User: What surface of the target does this nanobody cover? The target is a (2Fe-2S) ferredoxin domain-containing protein from Galactobacillus timonensis.

Target sequence: MINVEICIGSACYVKGSSRIVEIMKEMVADHHWEDRVSLKGAFCMKACQAGMGLGVRVNGELLDGVTLENARSLVEAKVQELMV

Starting nanobody: EVQLVESGGGVVQPGGSLRLSCAASGFTSSYSVMYWYRQAAGIERELIASIDTDGTAYYVKSVKGRFTISRDNSENTMYLQMNSLRAEDTGLYYCAKIEFDDDGLVDLRRDDFQYWGQGTLVTVSS

Structure prediction before any mutation:
Amino acid sequence: MINVEICIGSACYVKGSSRIVEIMKEMVADHHWEDRVSLKGAFCMKACQAGMGLGVRVNGELLDGVTLENARSLVEAKVQELMV
Amino acid sequence: EVQLVESGGGVVQPGGSLRLSCAASGFTSSYSVMYWYRQAAGIERELIASIDTDGTAYYVKSVKGRFTISRDNSENTMYLQMNSLRAEDTGLYYCAKIEFDDDGLVDLRRDDFQYWGQGTLVTVSS
Repeated sequence: MINVEICIGSACYVKGSSRIVEIMKEMVADHHWEDRVSLKGAFCMKACQAGMGLGVRVNGELLDGVTLENARSLVEAKVQELMV
Repeated sequence: EVQLVESGGGVVQPGGSLRLSCAASGFTSSYSVMYWYRQAAGIERELIASIDTDGTAYYVKSVKGRFTISRDNSENTMYLQMNSLRAEDTGLYYCAKIEFDDDGLVDLRRDDFQYWGQGTLVTVSS
């Protein structure tokens, strides 16, 4: 099980992580990864240190520079790498 | 069985103030984030403010400085003080809540991970 955690605390949600949640749900459905990928929201990832982008972790690794525009491709690449 | 009920909406002139309330019941967790959204006619619902359990608040740019979110955990109620209201603030205002487990996590694959109220109408009109 590959764990994808999205920061949905108050700061991240206002910055746009609510859309990240929708994007990740679409990604999982498009790839049929429901049995391989766990999507969880996290209260705080300490990614709210400015300049780190939106808080997203894959198997505990915080991804750097996540935006609404790149979130799907960054997470897809990481998940596919871990599936090998 | 979490329920969220908004109140305090009404008609107000530009430059006026309103205070919205969101009464929450059925809470099973002390670990949550609450939100205010608004929806103008023909537009998608937009997040405008959020508040953590400890009272830390965040705002989108369009309302920062005019709106104040607050929370009374002893009464399980969230508030939105809206000052300097403008015509573009007209819309249906919703409160929302996410409850986290003891590890600070919630399962996002559930359609009901976020709870919603039914909304209270705010009209800013001369």

Model: It covers the target's strand from L39 to A42, the loop residues I8 and F43, and a helical surface that includes S10, Y13, V14, V21 and K25. The binder's CDR3 pairs with the strand through backbone hydrogen bonds, while CDR1 and CDR2 sit around target S10. Numbering is sequential along each chain. Every structure and outcome here is computed, not measured.

User: The first step is D54L/G104M/R109L. Binder D54 has no steady contact, G104 shares a backbone hydrogen bond with target F43, and R109 bonds to the backbone of target E34. Does this variant bind worse than the start?

Model: No, it is predicted to bind better and becomes the working design. L54 in CDR2 and M104 in CDR3 both lie against target F43, with the backbone bond intact. L109 trades its hydrogen bond for contact with target V28 and L39, and binder D52 and T56 pick up target S10. Covering more nonpolar surface probably helps, though no single mutation can be credited.

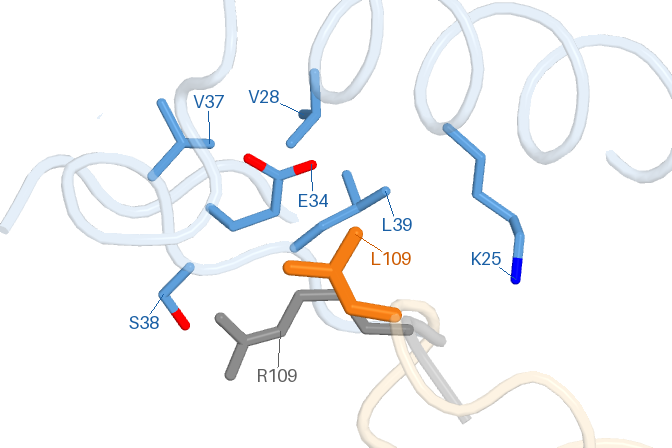
R109L near target V28, E34 and L39, with the old side chain gray, the new one orange and target residues blue. The close-ups each come from a single predicted structure, whose polar contacts are dashed; the discussion ignores those that don't recur across predictions.

User: Binder D52, in CDR2, touches target S10 and F43. What is the impact of D52T?

Model: Predicted binding strength is essentially unaffected, so D52 stays. Threonine keeps the contact with target F43 but not S10, and a few neighbouring contacts lapse. The carboxylate appears dispensable.

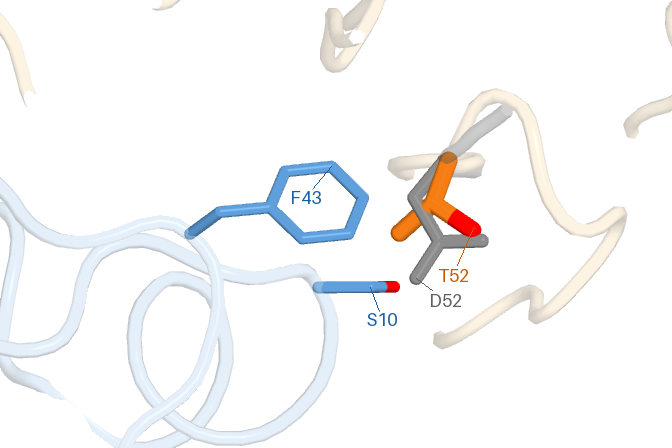
D52T beside target S10 and F43.

User: Binder L105, in CDR3, rests on target A42. Does L105Y make the binder stick better?

Model: No, modelled binding stays roughly where it was, and L105 remains. Tyrosine reaches target E5 and K40 as well as A42, hydrogen-bonding to E5. These polar contacts may do little more than replace interactions with water.

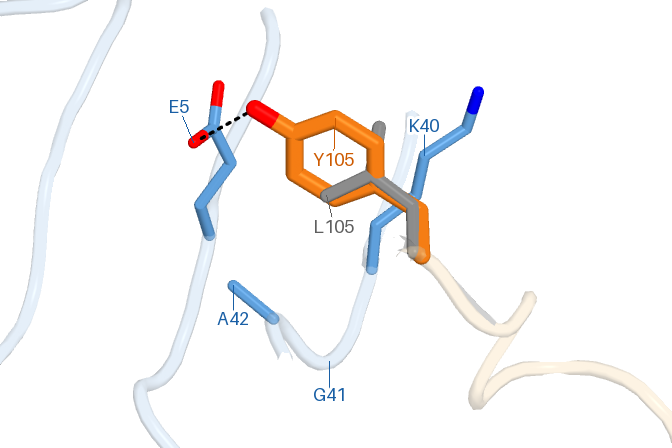
L105Y beside target E5, K40 and A42.

User: In CDR3, I98 touches target I8 and Y13, and F100 touches target I8, A42 and F43. Binder M104 lies against target F43, and Q114 hydrogen-bonds to target Y13. Verdict on I98L/F100E/M104D/Q114E?

Model: Strongly detrimental in the prediction, and not kept. No reliable pose emerges, so the new contacts are unknown. Placing carboxylates against the nonpolar patch around target F43 is a plausible cause, since burying a charge is costly.

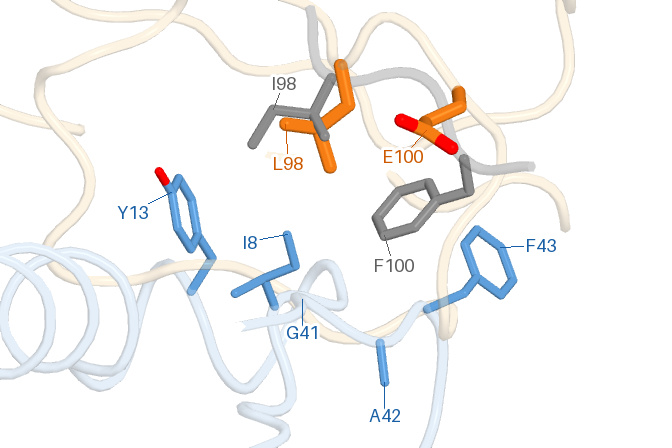
F100E and I98L, overlaid on the earlier pose, near target I8, Y13 and F43.

User: Binder Y35, in CDR1, touches target Y13 and bonds to the backbone of target I8. Binder I51 grazes target S10, and L54 meets target F43. Would you expect Y35A/I51V/L54I to destabilise the complex?

Model: Yes, the complex is predicted to be greatly destabilised, so the working design stands. The variant cannot be placed with confidence. Alanine may leave a hollow beside target Y13, although the other mutations could contribute.

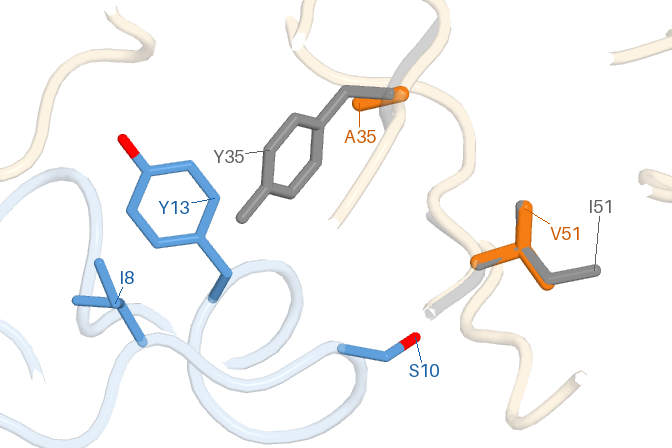
Y35A and I51V, overlaid on the earlier pose, near target I8, S10 and Y13.

User: Binder Y58, in CDR2, lies against target A11, V14 and K15. I only have budget for variants that improve binding. Does Y58A qualify?

Model: It qualifies; predicted binding goes up, and Y58A joins the working design. Alanine touches only target V14, so the contacts do not explain the gain. Perhaps the bulky ring hinders close seating.

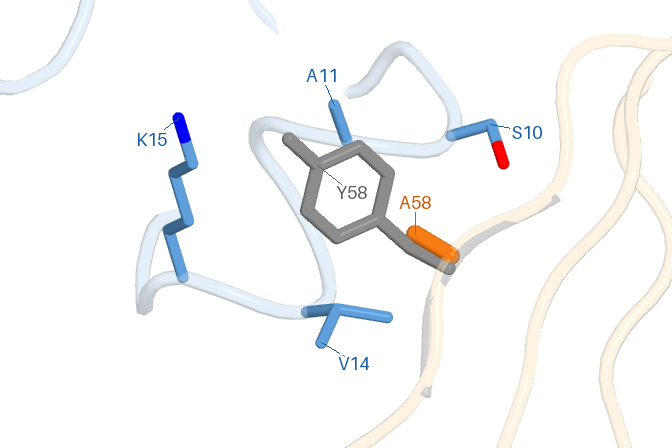
Y58A beside target A11, V14 and K15.

User: Binder Y31 and L54 touch target F43, R110 brushes target K25, and Q114 bonds to target Y13. Is Y31K/L54G/R110P/Q114I worse than the working design?

Model: Yes, it is predicted to be far worse and is dropped. There is no dependable pose to inspect. Possible causes include less nonpolar cover for target F43, a lost hydrogen bond, and proline distorting CDR3.

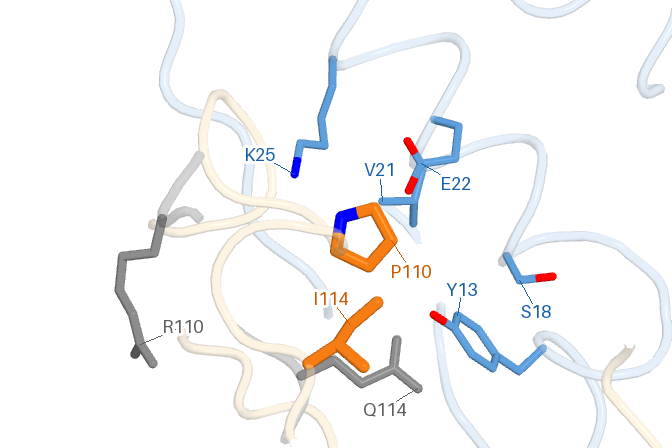
Q114I and R110P, overlaid on the earlier pose, near target Y13 and K25.

User: Binder S50 and T56 hydrogen-bond to target S10, V106 pairs with target G41, and F113 skims target Y13, V21 and K25. How does S50H/T56L/V106Q/F113Y affect binding?

Model: Computed binding strength decreases sharply, and the set is discarded. The pose is uncertain, but histidine may be too large for serine's place against target S10. The four effects cannot be separated.

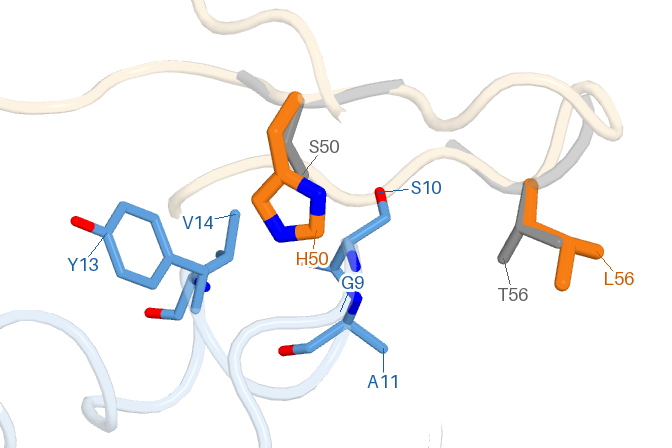
S50H and T56L, overlaid on the earlier pose, near target G9, S10 and A11.

User: In CDR1, Y31 touches target F43, V33 touches target S10 and F43, and Y35 contacts target I8 and Y13. Binder F113 makes only glancing contact. Does Y31I/V33I/Y35I/F113Y make the binder stick better?

Model: Yes, it improves predicted binding, and all four are carried forward. I31 keeps target F43, I33 adds target Y13, and I35 stays on Y13 while giving up the bond to target I8. Binder Y113 settles against target V21 and K25 and hydrogen-bonds to E22. Together these seem to outweigh the losses, which also include some bonding between binder S50 and target S10.

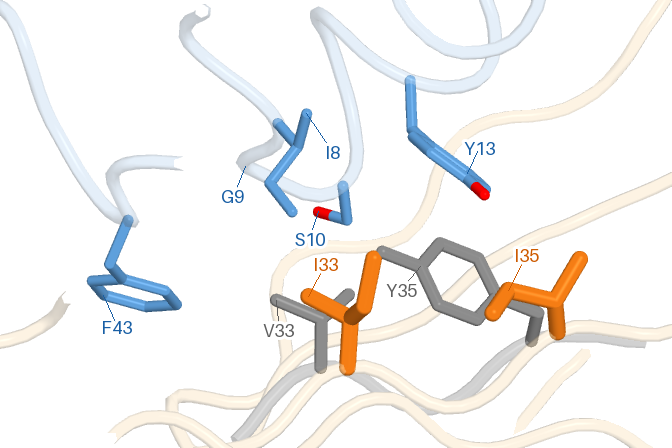
V33I and Y35I beside target I8, S10, Y13 and F43.

User: Binder A58 touches target A11 and V14, and L105 touches target A42. Binder L108 sits against target V21 and L39 to G41, and L109 against target V28 and L39. Would you expect A58L/L105I/L108Y/L109R to destabilise the complex?

Model: Yes, severe destabilisation is predicted, so none is adopted. No trustworthy pose results. Tyrosine may overfill the space L108 occupies, while arginine probably forfeits the nonpolar contacts of L109.

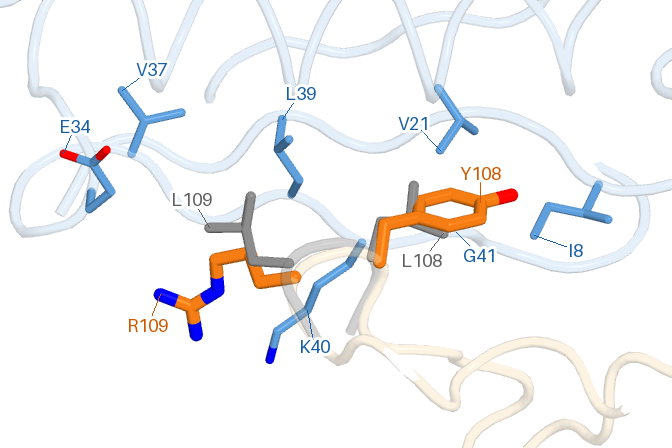
L108Y and L109R, overlaid on the earlier pose, near target V21, E34 and L39.

User: Binder I31 and L54 touch target F43, and I35 touches target Y13. Does I31K/I35Y/L54A qualify for my budget?

Model: It doesn't; predicted binding goes down. Y35 regains its bond to the backbone of target I8, but K31 and A54 make no steady contact, and binder I33 loses target S10 and Y13. Uncovering target F43 is a likely cost.

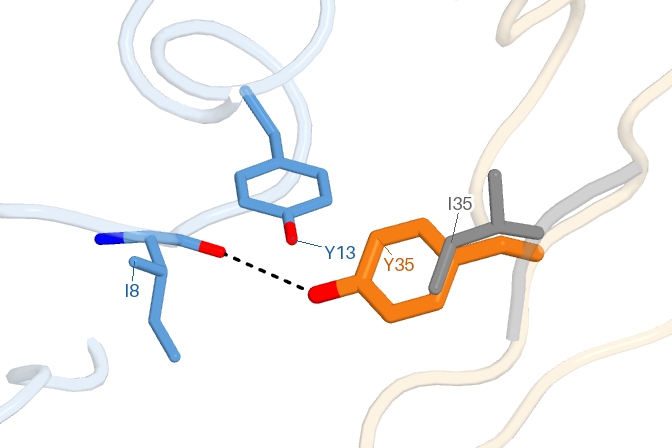
I35Y beside target I8 and Y13.

User: Binder S50 bonds to the backbone of target S10, D52 touches target F43, and F100 covers target I8, A42 and F43. Does S50R/D52G/F100L earn a place?

Model: It doesn't; modelled binding falls steeply. R50 presses against target G9 and S10 without the hydrogen bond, G52 loses contact, and L100 only grazes target I8 and F43. CDR1 loses contacts too, suggesting that arginine may wedge the surfaces apart while leucine underfills the ring's space.

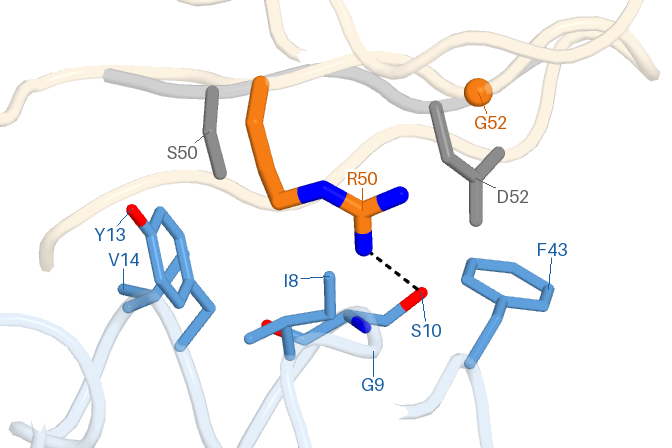
S50R and D52G beside target G9, S10 and F43.

User: Binder Y59 brushes target V14, L109 touches target V28 and L39, and Y113 engages target V21, E22 and K25. Is Y59K/L109F/Y113D worse than the working design?

Model: Yes, far worse by prediction, so it is set aside. K59 and F109 keep the same partners, but D113 has no steady contact. Losing the ring and putting a negative charge near target E22 is the likeliest explanation. A new bond from binder Y37 to target Y13 does not compensate.

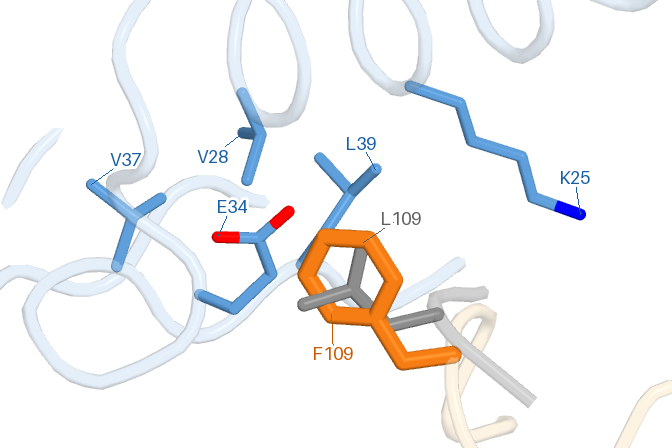
L109F beside target V28 and L39.

User: Binder I51 grazes target S10, L54 touches target F43, and D107 skims target L39 and K40. Binder L108 lies between target V21 and the strand. What is the impact of I51P/L54F/D107G/L108W?

Model: Expected binding strength decreases greatly, leaving the working design unchanged. Without a credible pose, the reasons are tentative: tryptophan may not fit at 108, and proline and glycine could disturb the shapes of CDR2 and CDR3.

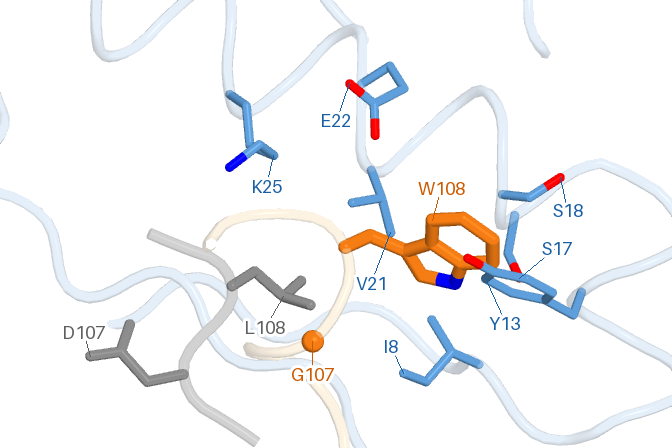
L108W and D107G, overlaid on the earlier pose, near target Y13, V21 and K25.

User: Binder I33 touches target S10, Y13 and F43. Binder I35 and Q114 contact target Y13, and M104 lies against target F43. Does I33V/I35Y/M104G/Q114I make the binder stick better?

Model: No, it makes predicted binding worse and is not kept. V33 loses target Y13, I114 merely brushes it, and G104 retains only the backbone bond to target F43. Y35 again bonds to target I8, apparently too little to offset thinner contact with the two aromatic rings.

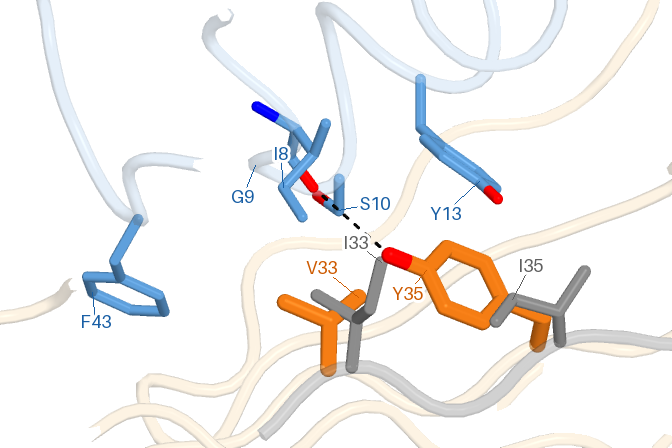
I33V and I35Y beside target I8, Y13 and F43.

User: Binder I31 and D52 touch target F43, I98 touches target I8 and Y13, and Y113 engages target V21, E22 and K25. Verdict on I31S/D52Y/I98L/Y113F?

Model: Detrimental, as modelled, so the working design stands. Y52 still meets target F43, but S31 does not. L98 loses target Y13, F113 cannot bond to target E22, and binder I33 loses its contacts. Looser CDR1 packing and the missing hydroxyl may both matter.

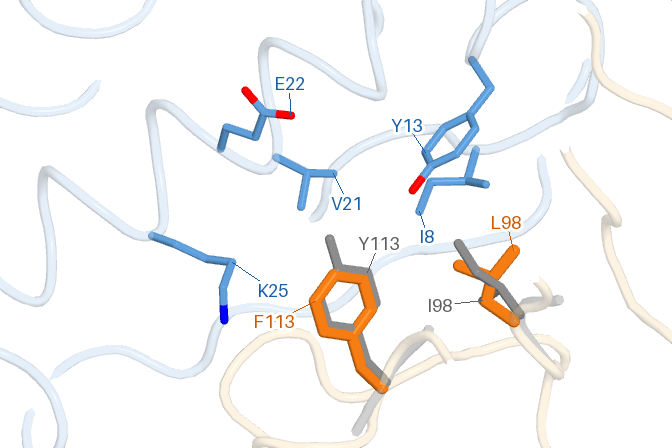
Y113F and I98L beside target I8, Y13, V21 and E22.

User: Which design is best overall?

Model: The one carrying Y31I/V33I/Y35I/D54L/Y58A/G104M/R109L/F113Y. It is predicted to bind far better than the start, with a confidently modelled interface.

Final sequence: EVQLVESGGGVVQPGGSLRLSCAASGFTSSISIMIWYRQAAGIERELIASIDTLGTAAYVKSVKGRFTISRDNSENTMYLQMNSLRAEDTGLYYCAKIEFDDDMLVDLLRDDYQYWGQGTLVTVSS

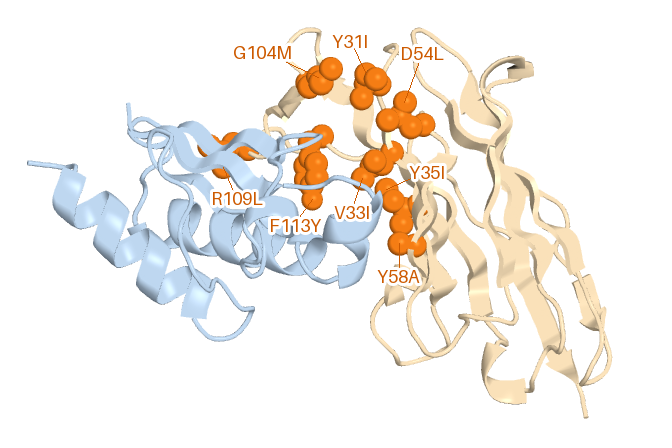
The whole final complex, with the target pale blue, the binder pale orange and side chains that differ from the start as orange spheres.

User: What does this target want from a binder?

Model: The predictions favor nonpolar cover for target F43, Y13 and I8, supplied by isoleucines at binder positions 31, 33, 35 and 98, along with L54, F100 and M104. They favor a CDR3 whose backbone pairs with the target at binder positions 104, 106 and 108, with leucines at 108 and 109 against target V21, V28 and L39.

The preferred polar contacts run from binder S50 to target S10, Y113 to target E22, and Q114 to target Y13. Alanine is favored over tyrosine at binder position 58, the only gain traced to a single mutation, while T52 and Y105 are tolerated without benefit.

Variants fare poorly in the predictions when they carry acidic residues at binder positions 100, 104 or 113, bulky ones at 50, aromatics at 108, or changes that uncover target F43 or Y13. Those mutations come in groups, so each individual warning is an inference.